Mutations of a designed binder for a pyridoxamine 5'-phosphate oxidase N-terminal domain-containing protein

Target, a pyridoxamine 5'-phosphate oxidase N-terminal domain-containing protein from Salibacterium salarium: MANKIETSLSNELLTLLRQERYVSLSTVDHETDAPSVSAISWLYALDQDTIRFSVESRSSILDNLKKNDNLVITFIGNGSTYAISGRGVILSEEIENMPIKLALIECSVDEVKDIMFYGARMIREPEFEKMYDAEAAVKLDNQVMDAMKRASSG
Starting design, the first parent: DDDDDDDELEEALEILNAMIDLLKEILIDLMMLIQEVQKKMRKNGDDDPKLEALLEMLQIMFHFFYNMLEQVQEMRRAVREEEEARRRRQ

The predicted pose of the binder on its target:
Amino acid sequence: MANKIETSLSNELLTLLRQERYVSLSTVDHETDAPSVSAISWLYALDQDTIRFSVESRSSILDNLKKNDNLVITFIGNGSTYAISGRGVILSEEIENMPIKLALIECSVDEVKDIMFYGARMIREPEFEKMYDAEAAVKLDNQVMDAMKRASSG
Amino acid sequence: DDDDDDDELEEALEILNAMIDLLKEILIDLMMLIQEVQKKMRKNGDDDPKLEALLEMLQIMFHFFYNMLEQVQEMRRAVREEEEARRRRQ
């Protein structure tokens, strides 16, 4: 059977995306129109149709989204690989009261695909660690995740 | 009513805001430097004790400046609260 195209997050994917995890974010380069890919971890799904994420305020991702709001979030989880296509709106170029300058983006989900190649499954998810300071990383991660949950969409 | 008191609070806020902006820049630069050291450790192999010491020093610096930023942000909150309290009495 061909991979089913969904228009919103399943309950399983919603649960997975309600904690910080390694994902790839694809946007359209604002200068070249080529694919642009970045790794991010500060991401939170508000509901089945809405995902928020944060990037450093100097990131070219902001320029990319201002010109072309299409994006793709790719991640490994639930024994597979998924791609979420959507449209990003910059809610803030600098979140208030953060220890570094971070922008906040809200993604409206258009399409969710299981993109795993046939005959295979993912047997482990990527793991990562913050290398700057363990205590500060916990505090910073909590601050960013809380800001994404509380911000008004307007 | 003492205009000098209001000016002192405004000057304190300007200094505190500048310190906060500087500390945020230092923290992001430390994240970038840590990444550069990690790249060099892969190039030279994981057995370079000078690079390991440098990484540890950068992590200690990050901890120090992160805590300093928290303290400066608390000072700014206190100044803003005093400024607001004075407006309510006026």
Every structure and every binding outcome described here is computed; plausible as they may be, none has been measured.

Q: The first candidate carries three mutations on the binder's second helix: E70→K, Q73→D and R76→A. In the parent, E70 forms a salt bridge with the target's K139, while Q73 and R76 make only slight contact with the target's M98 and N97. What happens when all three change together?

A: The candidate is much less likely to bind, by the model, and the parent stays. The prediction no longer settles on one placement of the binder, so there are no new contacts to read. A likely contributor is charge: K70 would bring a positive side chain towards the positive K139, where a negative one sat before. The shares of D73 and A76 cannot be separated from it.

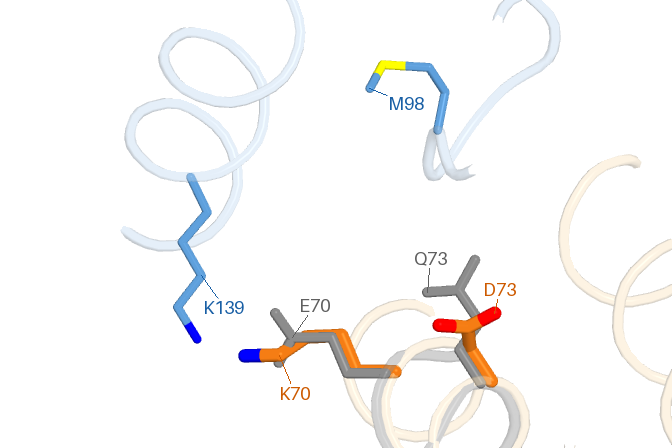
Close-up of E70→K and Q73→D, with the variant laid onto the parent's pose and the old side chains in gray, the new ones in orange and the target's M98 and K139 in blue. Throughout, dashed lines are the polar contacts of just the one model drawn; the text counts only contacts that most of the models share.

Q: Next comes a single mutation, F62→V, again on the second helix. The parent's F62 lies against Y132, D133 and A136 of the target, where a loop leads into a helix. Can a smaller, branched side chain do the same job?

A: Predicted binding is reduced, and the parent is kept. Once more the model gives no dependable placement, so the contacts of V62 are unknown. The probable reason is size: valine has no aromatic ring and offers much less surface to Y132 and its neighbors.

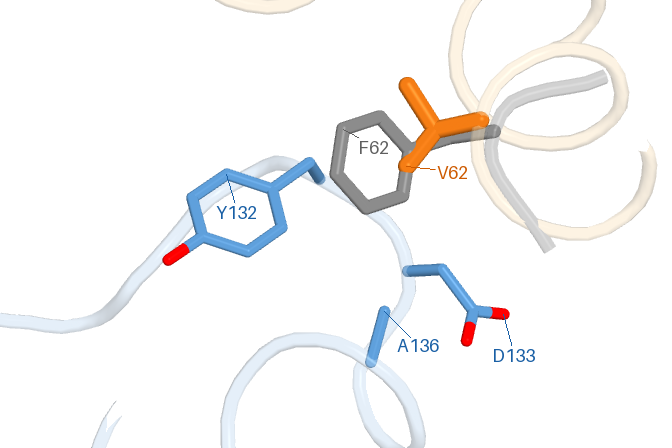
Close-up of F62→V, with the target's Y132, D133 and A136.

Q: Another candidate combines I28→P on the first helix with F62→L and R76→Q on the second. In the parent, I28 rests against the target's E56, which lies in a strand; F62 covers Y132, D133 and A136; and R76 only grazes N97. How does this set fare?

A: It is predicted to bind far worse, so the parent does not change. The pose is again too uncertain to list contacts. Proline is a poor fit inside a helix, so P28 may well disturb the first helix itself. L62 also gives up an aromatic ring, but with three mutations made at once, no single one can be blamed.

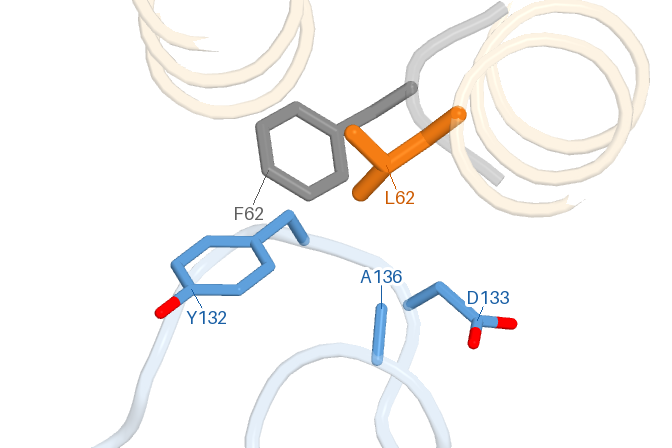
Close-up of F62→L, with the target's Y132, D133 and A136.

Q: What if three contact positions change together: K24→Y on the first helix, with H63→R and L69→F on the second? The parent's K24 is a busy residue. It forms a salt bridge with the target's E94, hydrogen-bonds to the backbone of M98 and lies against P99 and I100. H63 hydrogen-bonds to D133, and L69 sits against P99.

A: The modelled interface deteriorates badly, and the parent holds its place. No reliable placement emerges. All three new side chains are larger than the ones they replace, so crowding is a reasonable guess. Charge alone does not explain the result, since R63 ought to tolerate a negative neighbor such as D133. Which mutation matters most stays open.

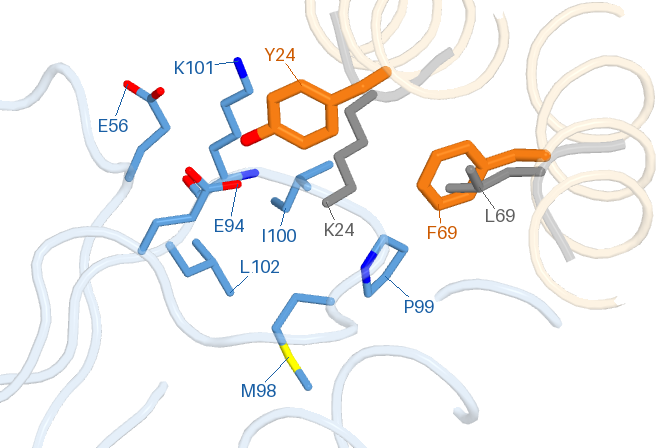
Close-up of K24→Y and L69→F, with the variant laid onto the parent's pose and the target's E56, E94, M98, P99, I100, K101 and L102 drawn.

Q: Position 70 returns, this time alone: E70→Y. The parent still has its salt bridge from E70 to the target's K139. Could an aromatic side chain take over from a charged one?

A: By the model, the candidate is less likely to bind, and the parent remains. The new contacts cannot be read with any confidence. Since this is the only change, the loss belongs to position 70, and the simplest inference is that tyrosine lacks the negative charge that pairs with K139.

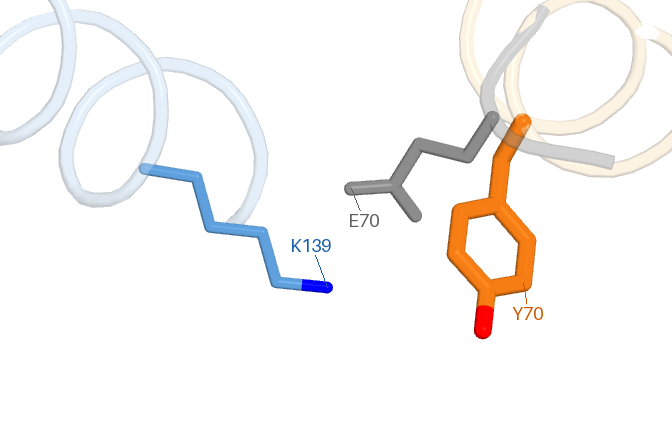
Close-up of E70→Y, with the target's K139.

Q: Now K24→Q, alone, on the first helix. The parent's K24 has the salt bridge with E94, the hydrogen bond to the backbone of M98, and contact with P99 and I100. Glutamine is polar but uncharged. What is lost, and is anything gained?

A: Predicted binding is improved, and this candidate becomes the new parent. Q24 keeps the hydrogen bond to the backbone of M98 and rests against I100 and K101, while the bridge to E94 and the contact with P99 disappear. Elsewhere, the binder's D21 now forms a salt bridge with K101, and I28 also reaches I100. One likely reason is that a neutral side chain sits more easily beside the positive K101 than lysine would.

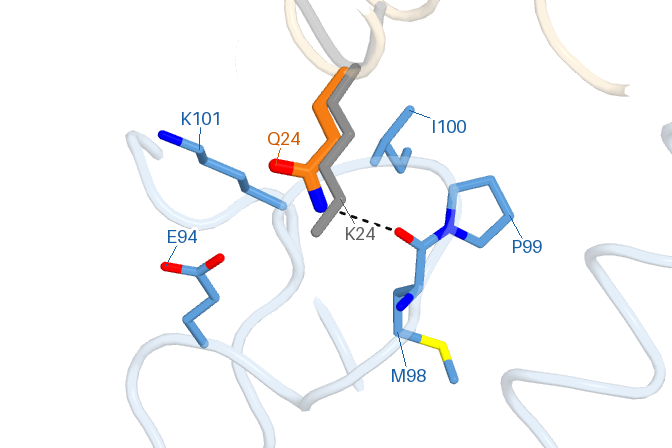
Close-up of K24→Q, with the target's E94, M98, P99, I100 and K101.

Q: The next candidate joins M32→Y on the first helix with K50→E and L69→I on the second. In the parent, neither M32 nor K50 has a steady contact with the target, and L69 lies against P99. What might this combination bring?

A: The modelled interface improves, and the candidate is carried forward as the parent. Y32 now hydrogen-bonds to the target's E56 and lies against it. I69 still covers P99, and E50 remains without a steady contact. The new polar contact at E56 is the clearest visible gain, though the three mutations came together and the credit cannot be assigned.

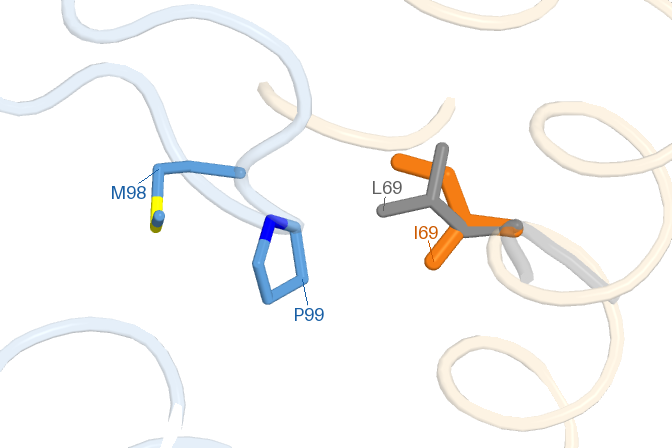
Close-up of L69→I, with the target's M98 and P99.

Q: On the first helix, L27 rests against the target's P99. The mutation L27→F puts a larger, aromatic side chain there. Does more surface mean a better fit?

A: No; this candidate is predicted to bind far worse, and the parent stays. F27 does touch both P99 and I100, but contacts fail on the other helix: Y66 loses a hydrogen bond to the backbone of L140, and E70 loses its salt bridge with K139. The extra bulk probably shifts the binder enough to cost more than it adds.

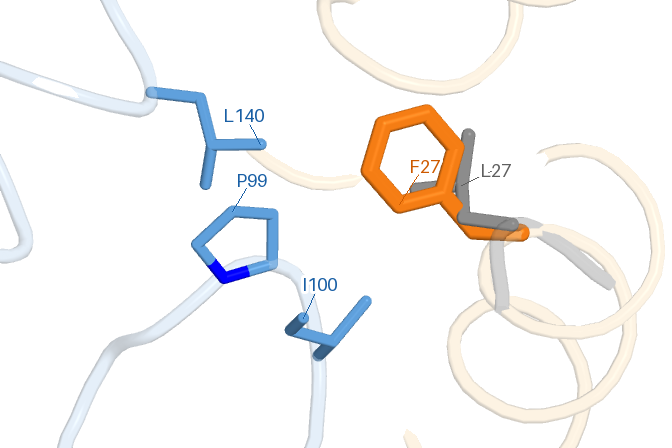
Close-up of L27→F, with the target's P99, I100 and L140.

Q: D21, on the first helix, forms a salt bridge with the target's K101 but also sits near E94, which is negative like itself. D21→N removes the charge and changes little else. Which of the two neighbors counts for more?

A: Neither, it seems: predicted binding is essentially unchanged, and the parent is retained. N21 makes only faint contact with K101. Losing the attraction to K101 may be offset by losing the repulsion from E94.

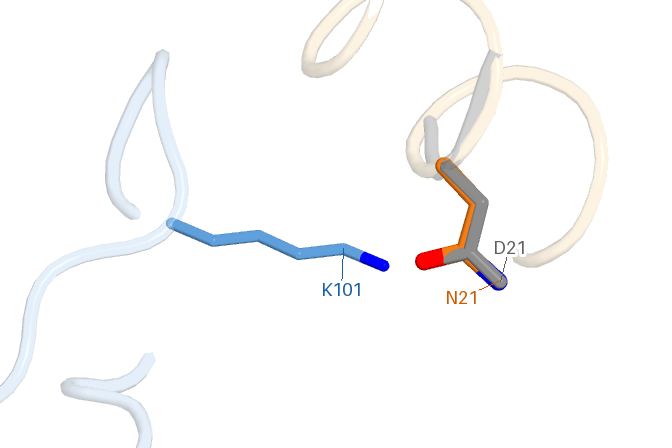
Close-up of D21→N, with the target's K101.

Q: One candidate makes three mutations: D7→A and Y32→M on the first helix, and F62→V on the second. D7 has no steady contact with the target. In the parent, Y32 hydrogen-bonds to E56 and lies against it, and F62 covers Y132 and A136. What follows?

A: The candidate is predicted to bind worse, and the parent is unchanged. M32 has no steady contact, so the link to E56 is gone. V62 touches Y132 and D133 but no longer A136, and A7 remains free of the target. L27 gains contact with I100, which does not make up the difference. Less contact at positions 32 and 62 is the likely cause, in proportions that cannot be told apart.

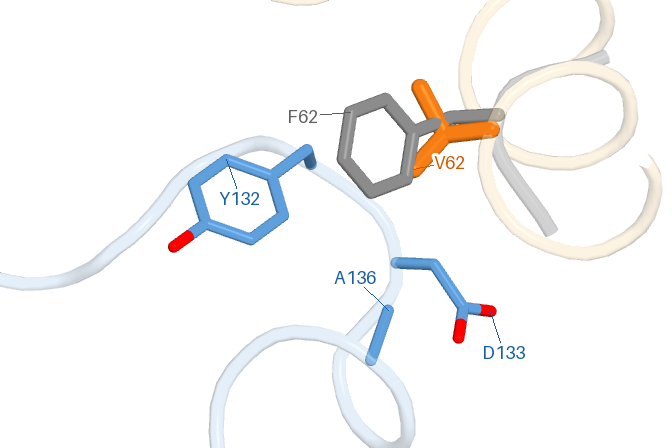
Close-up of F62→V in the current parent, with the target's Y132, D133 and A136.

Q: Y66, in the middle of the second helix, has many partners on the target: it lies against P99, A136, K139 and L140, and hydrogen-bonds to Q143 and to the backbone of L140. Y66→L removes both the ring and the hydroxyl. How much does the site miss them?

A: Enough that predicted binding is reduced, and the parent stays. L66 still covers P99, A136 and K139, but it loses L140 and both hydrogen bonds. Y32 also stops resting against E56. There are gains, with H63 touching E135 and N67 hydrogen-bonding to K139, yet they do not compensate. Leucine is smaller and not aromatic, which probably leaves this patch less well filled; this candidate alone cannot say whether ring or hydroxyl matters more.

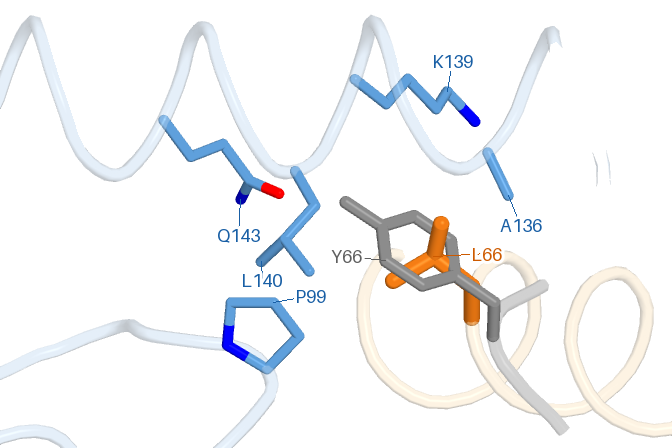
Close-up of Y66→L, with the target's P99, A136, K139, L140 and Q143.

Q: L55 is on the second helix and has no steady contact with the target. L55→I swaps it for a side chain of the same size with a different branching. Should the interface notice?

A: The model sees about the same binding as before, so the parent is kept. I55 makes no steady contact either, which fits a mild change away from the target.

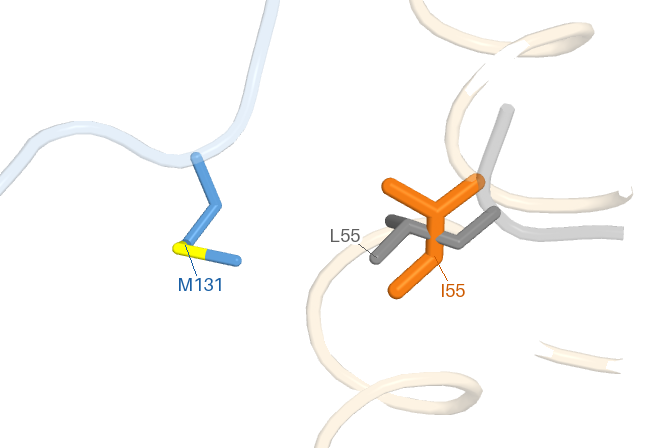
Close-up of L55→I, with the target's M131.

Q: This candidate pairs Y66→F with Q73→L, both on the second helix. The parent's Y66 has the four neighbors and two hydrogen bonds already described; Q73 lies against N97 and hydrogen-bonds to the backbone of M98. Both mutations give up polar groups. Can the site afford that?

A: It can, by the model: the candidate is more likely to bind and becomes the parent. F66 keeps its contact with P99, A136, K139 and L140 without the hydrogen bonds, and L73 still rests against N97. A plausible reading is that the ring matters more at position 66 than the hydroxyl, which also agrees with the leucine result. How the gain divides between the two mutations is unknown.

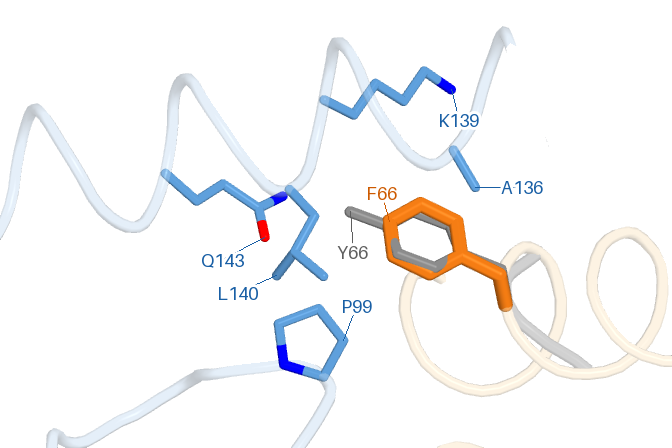
Close-up of Y66→F, with the target's P99, A136, K139, L140 and Q143.

Q: Two acidic residues on the first helix change next: D21→S and E25→D. In the parent, D21 forms a salt bridge with the target's K101, and E25 forms one with R58. What does trimming both do?

A: Very little; predicted binding is about the same, and the parent stays. S21 hydrogen-bonds to K101, and the shorter D25 now pairs with K101 instead of R58. One charged contact replaces another, which may be why the balance holds.

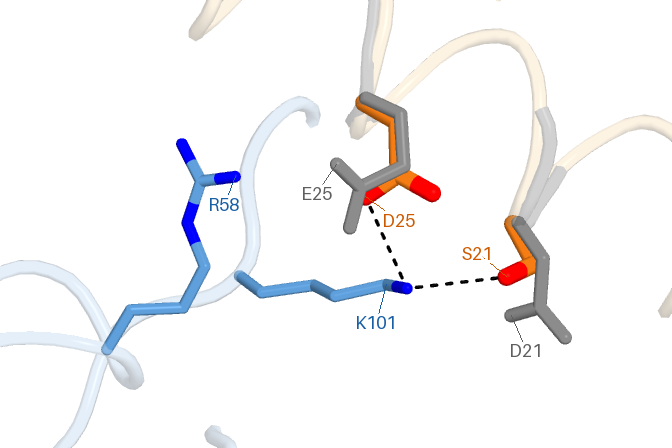
Close-up of D21→S and E25→D, with the target's R58 and K101.

Q: And D21→S by itself, with E25 left in place? The parent's D21 again has its salt bridge with K101.

A: Once more predicted binding is unchanged to any useful degree, and the parent is not replaced. S21 keeps a hydrogen bond to K101, so a polar contact remains even without the charge, and that may be sufficient here.

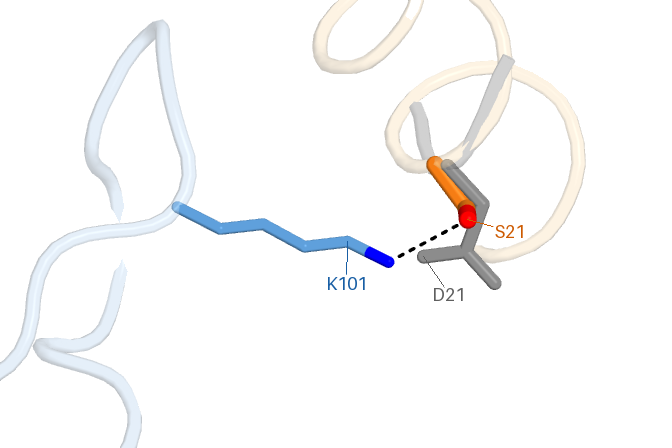
Close-up of D21→S, with the target's K101.

The best design overall is therefore the candidate with Y66→F and Q73→L, which also carries K24→Q, M32→Y, K50→E and L69→I. It is predicted to bind far better than the starting design.
Final design: DDDDDDDELEEALEILNAMIDLLQEILIDLMYLIQEVQKKMRKNGDDDPELEALLEMLQIMFHFFFNMIEQVLEMRRAVREEEEARRRRQ

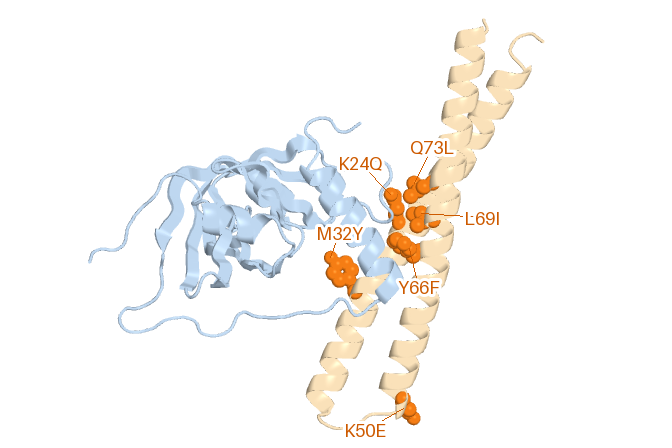
The whole modelled complex, with the target in pale blue, the binder in pale orange and the side chains that differ from the start as orange spheres.

What does this target want from a binder? On the second helix, the predictions favor an aromatic side chain at 62, against Y132 and A136, and another at 66, against P99, A136, K139 and L140. Leucine at 66 and valine at 62 each lower predicted binding when tried alone. Position 70 calls for a negative charge facing K139; tyrosine alone is worse there, and lysine appears only in a failing group.

On the first helix, the predictions favor leucine at 27, since phenylalanine alone does great harm, and a neutral polar glutamine at 24, near M98 and K101. Tyrosine at 32, reaching E56, looks helpful, as do isoleucine at 69 and leucine at 73, but each arrives with other mutations, so their separate worth is unproven. Position 21 is forgiving: asparagine and serine do about as well as aspartate.

The things to avoid are a positive charge facing K139, extra bulk against P99 at position 27, and small side chains where a ring fills the site. Proline within the first helix is also a poor bet, though it was tried only in company.